The target is a MATH domain-containing protein from Bilateria, possibly one domain of a longer chain. The site centres on an exposed strand and its adjoining loops, with aromatic side chains alongside.

Target sequence: MSRVPSPPPPAEMSSGPVAESWCYTQIKVVKFSYMWTINNFSFCREEMGEVIKSSTFSSGANDKLKWCLRVNPKGLDEESKDYLSLYLLLVSCPKAEVRAKFKFSILNAKGEETKAMESQRAYRFVQGKDWGFKKFIRRDFLLDEANGLLPDDKLTLFCEAVSI

The starting design is an 87-residue minibinder: GEYVFKDVSDDEYDKFEEKAIEIVRKKFEKIAKKEDYEIVDDMLGYKPDDQILKIILTYKDKNGNEKQFDYELTKKEIKKLLKEVRQ

The binder's first strand pairs with the target backbone, L44 to target Q120 and Y46 to target E118. Binder M43 lies against target F102, Y123, W131 and F133. The first helix meets target Q120, R121 and Y123, while the second and third strands reach target F133 to K135.

Every structure and binding effect here is computed, not measured. Substitutions are in the binder, and each candidate is compared with the parent, the best design so far.

Following D to E at position 42, the binder is predicted to hold the target less tightly. Either side chain only grazes target Y123 and W131 from the first strand. Elsewhere, binder Y3 and F5 lose target Q120, and binder E17 trades a hydrogen bond to Y123 for a salt bridge with R121. The cost may therefore be indirect, and the parent stays.

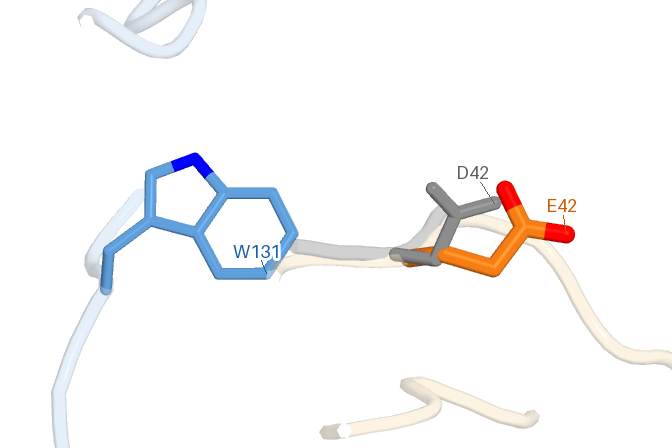
D to E at position 42 near target W131, with the old side chain gray, the new one orange and target residues blue. In every panel, a dashed line is a polar contact in that particular model; the discussion ignores those that don't recur across predictions.

D to G at position 7 with Y to W at position 46, versus the parent: stronger in the prediction. Loop position 7 has no lasting target contact either way. W46 keeps the backbone pairing and packing with target E118, and its larger ring also reaches Q120. Binder Y13 gains a hydrogen bond to Q120 as Y3 and F5 let go. The broader ring is a plausible cause, though not isolated, and both substitutions carry forward.

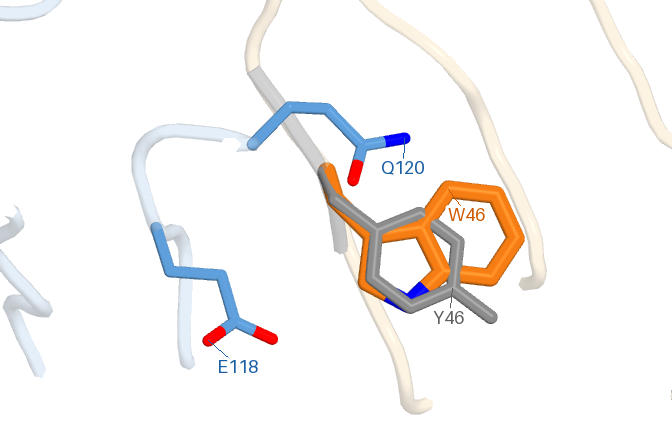
Y to W at position 46, with target E118 and Q120.

According to the model, D to G at position 36 with W to F at position 46 leaves binding about unchanged. Loop position 36 stays clear of the target. F46 retains the backbone pairing and lies against target Q120, but gives up packing on E118. A smaller aromatic ring seems adequate in this combination, and the parent is retained.

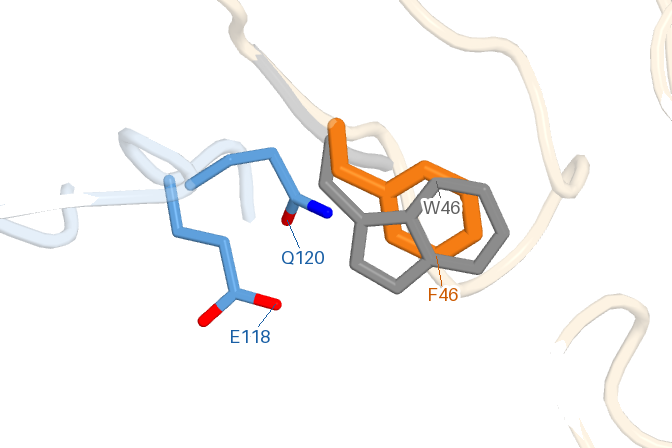
W to F at position 46, with target E118 and Q120.

Flagging D to E at position 10: predicted binding is probably indistinguishable from the parent's. Neither residue makes steady target contact from this spot in the first helix, and the charge is conserved. The substitution is not kept.

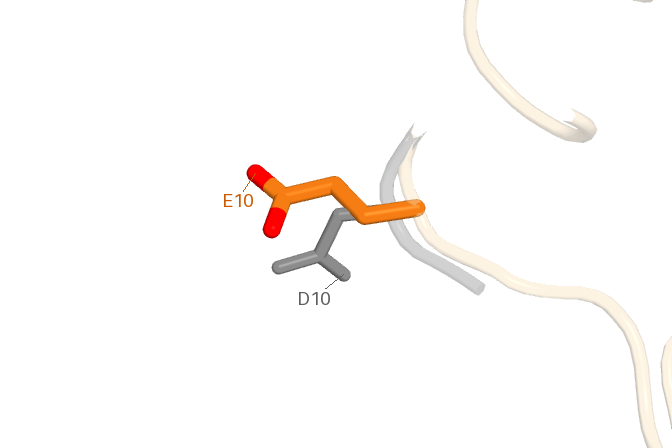
D to E at position 10, with no target residue close enough to draw.

With D to N at position 41 and L to M at position 44, the binder is expected to bind far less tightly. In the parent's first strand, D41 rests against target W131, while L44 packs on Q120 and hydrogen-bonds through its backbone to Q120 and Y123. The candidate has no reliable docked arrangement, so the lost charge and the longer side chain cannot be judged separately. Both are dropped.

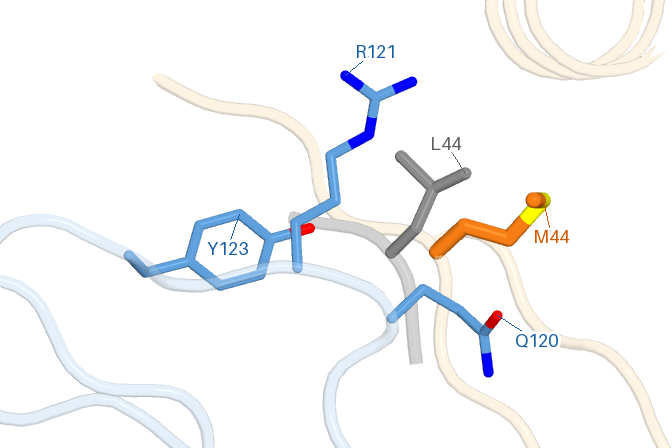
L to M at position 44, with target Q120, R121 and Y123.

D to L at position 41 with L to F at position 53 comes out far weaker than the parent in the prediction. Parent D41 touches target W131, and L53, on the second strand, touches Q120. Again the model cannot place the binder with confidence. Both candidates lacking D41 fare badly, which hints that its carboxylate matters, but a ring at 53 could also crowd Q120. The parent stands.

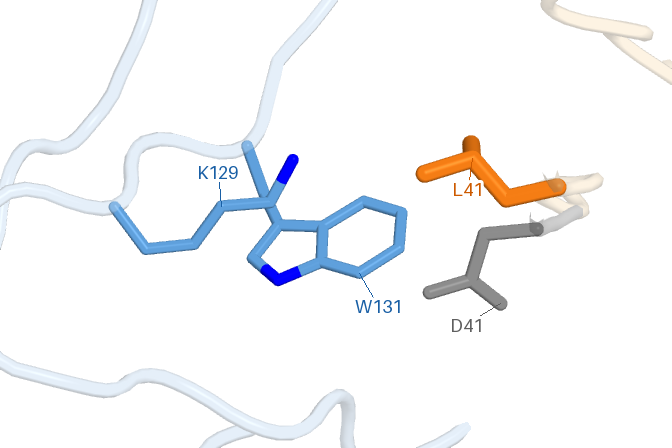
D to L at position 41, with target K129 and W131.

The model indicates that W to L at position 46 decreases binding. L46 preserves the backbone pairing and packing with target E118 but no longer reaches Q120. A flat ring probably covers these long polar side chains better than a short, branched group does. W46 stays.

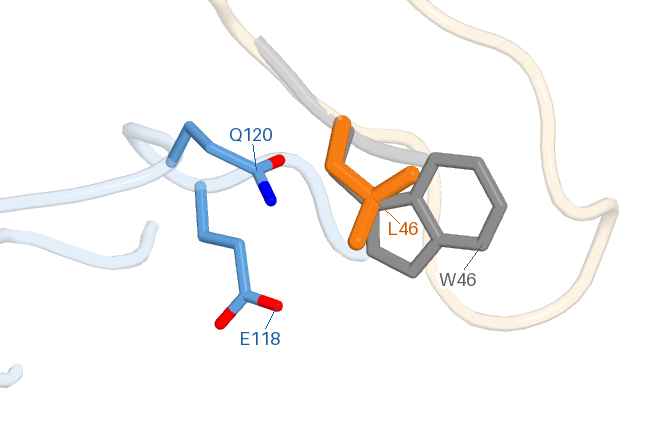
W to L at position 46, with target E118 and Q120.

Flagging G to L at position 45: probably far looser than the parent, as computed. G45 sits between the two backbone-paired residues, just brushing target E118, S119, Q120 and F133. With leucine, no dependable complex emerges. Glycine probably lets the strands approach where a bulky side chain has no room, and it is retained.

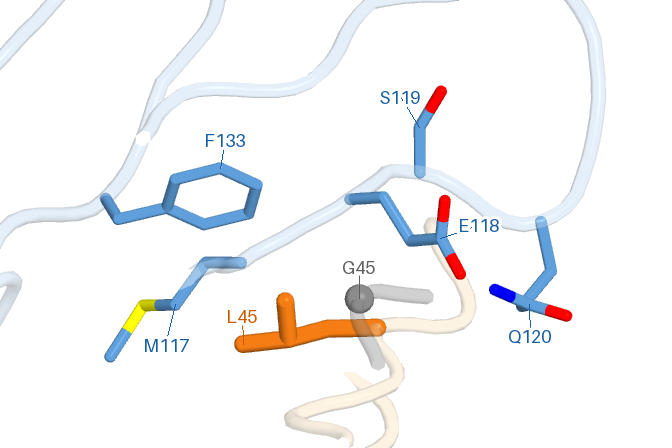
G to L at position 45, with target M117, E118, S119, Q120 and F133.

Following L to V at position 53 and K to F at position 54, predicted binding falls sharply. The shorter V53 loses target Q120. F54 touches target M117 and F133 just as the lysine does, while binder Y13 and Q68 lose hydrogen bonds to Q120 and K134. The ring finds no new partner, but either second-strand substitution could be responsible, and neither is kept.

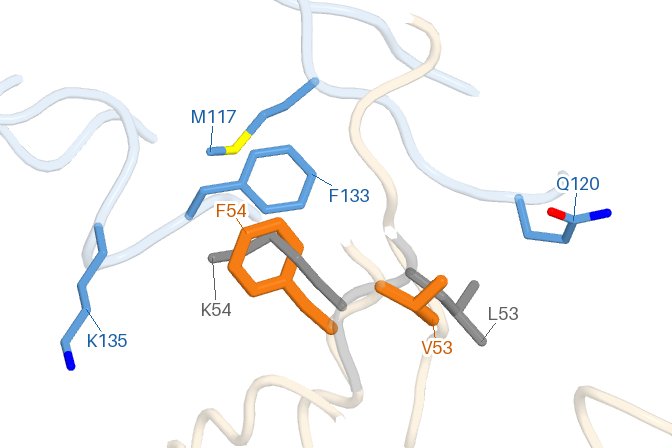
L to V at position 53 and K to F at position 54, with target M117, Q120, F133 and K135.

D to E at position 49 versus the parent: equivalent in the prediction. D49, in the loop after the first strand, only skims target K115 and A116. The longer glutamate reaches the K115 backbone with a hydrogen bond, perhaps too exposed to solvent to add much. The parent is unchanged.

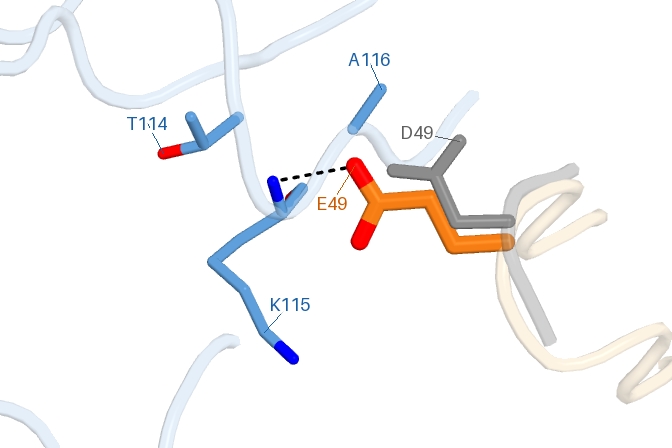
D to E at position 49, with target T114, K115 and A116.

According to the model, Q to I at position 68 increases binding. This third-strand residue keeps its backbone hydrogen bond and packing with target K134, while giving up the glutamine side chain's bond to the K134 backbone. Isoleucine favors strand geometry and may suit the aliphatic stem of the lysine, which could outweigh that loss. This candidate becomes the parent.

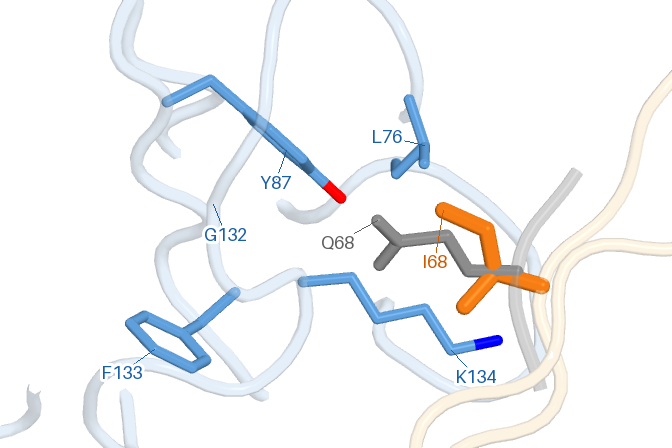
Q to I at position 68, with target L76, Y87, G132, F133 and K134.

Flagging M to Y at position 43 with I to Q at position 68: predicted to be far looser than the parent. M43 nestles among target F102, Y123, W131 and F133, and I68 lies against K134. The candidate yields no trustworthy placement. Because the previous parent docks with Q68 and is otherwise identical, tyrosine is the likely cause, perhaps too wide and rigid for a pocket that flexible methionine fits. Both are discarded.

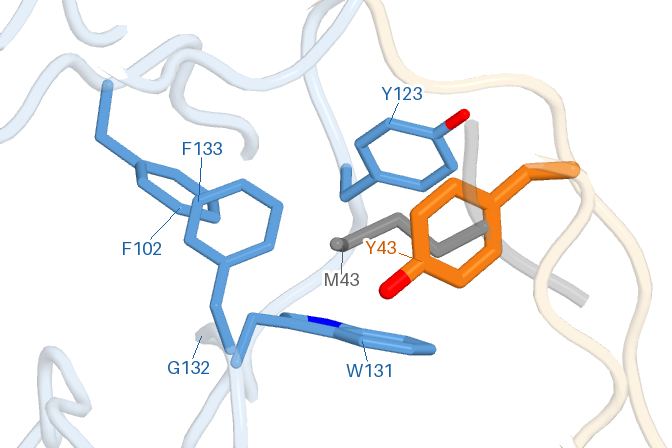
M to Y at position 43, laid onto the earlier design's pose, with target F102, Y123, W131, G132 and F133.

After E to Q at position 17 and I to T at position 56, the binder is expected to bind much less tightly. On the first helix, the salt bridge to target R121 becomes a neutral hydrogen bond. On the second strand, the smaller, polar T56 loses target F133, as does nearby binder K54. Charge pairing and hydrophobic cover suffer together, so their shares are unknown. The parent stays.

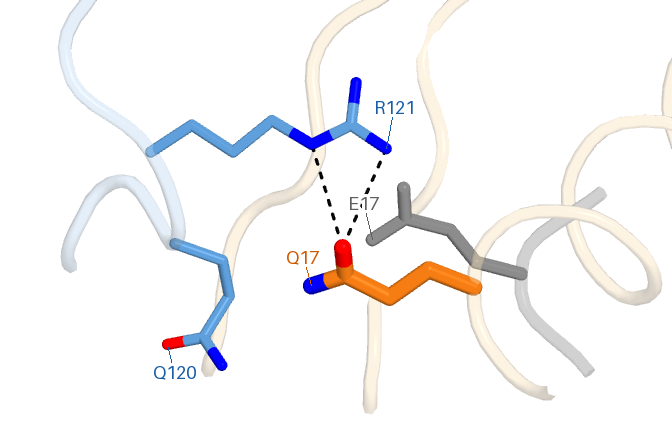
E to Q at position 17, with target Q120 and R121.

W to Y at position 46, K to F at position 54 and E to Q at position 77, versus the parent: far weaker in the prediction. Y46 keeps target E118, F54 keeps M117 and F133, and position 77 on the second helix makes no steady contact. Binder Y13 loses its bond to target Q120, but the contacts hardly explain so large a drop. F54 now appears in two poor candidates, suspicious though never isolated. None carries forward.

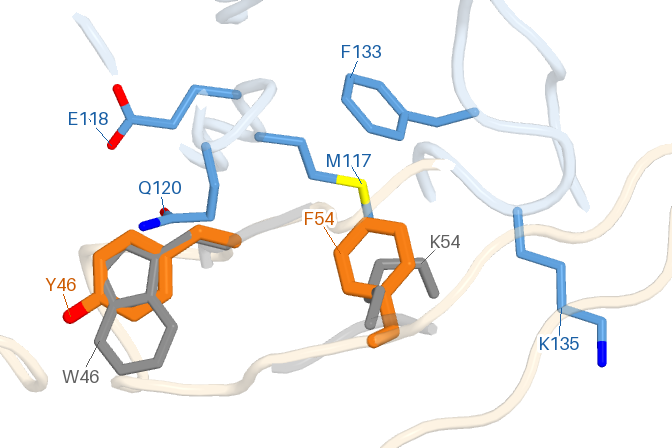
W to Y at position 46 and K to F at position 54, with target M117, E118, Q120, F133 and K135.

The model predicts that L to A at position 44, P to V at position 48 and D to E at position 49 together increase binding. A44 keeps leucine's contacts with target Q120 and Y123. V48 adds a backbone hydrogen bond to target A116 and packing on E118, while E49 touches T114 and bonds to the K115 backbone. Valine has the backbone NH that proline lacks, so extended strand pairing is a reasonable explanation, especially as E49 alone is neutral in an earlier parent. Credit remains shared, and all three are kept.

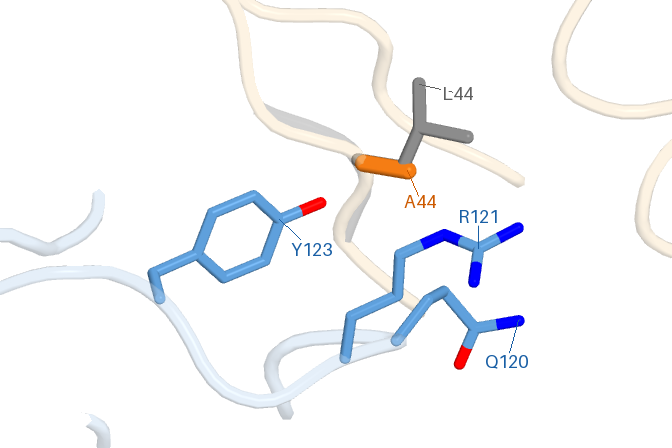
L to A at position 44, with target Q120, R121 and Y123.

That candidate is the best overall, with a confidently modelled interface and far better predicted binding than the start. It carries G7, A44, W46, V48, E49 and I68.

Final sequence: GEYVFKGVSDDEYDKFEEKAIEIVRKKFEKIAKKEDYEIVDDMAGWKVEDQILKIILTYKDKNGNEKIFDYELTKKEIKKLLKEVRQ

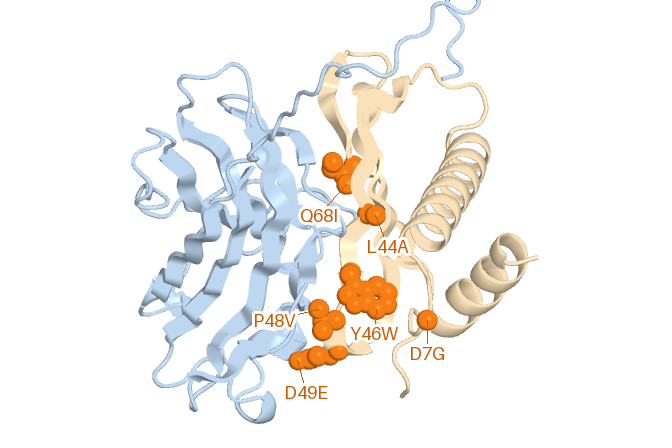
The final complex, with the target pale blue, the binder pale orange and side chains that differ from the start as orange spheres.

The predictions favor a binder strand whose positions 44, 46 and 48 pair with the backbone of target Q120, E118 and A116. Along it, they favor methionine at 43 in the aromatic pocket, glycine at 45 and an aromatic ring at 46. Alanine suffices at 44 alongside valine at 48, and isoleucine is preferred to glutamine at 68, against target K134. On evidence from combined substitutions only, they also favor keeping binder D41 by target W131, E17 by R121, L53 by Q120, and K54 and I56 over F133. They argue against bulk at 45, tyrosine at 43, leucine at 46, glutamate at 42 and, less certainly, phenylalanine at 54.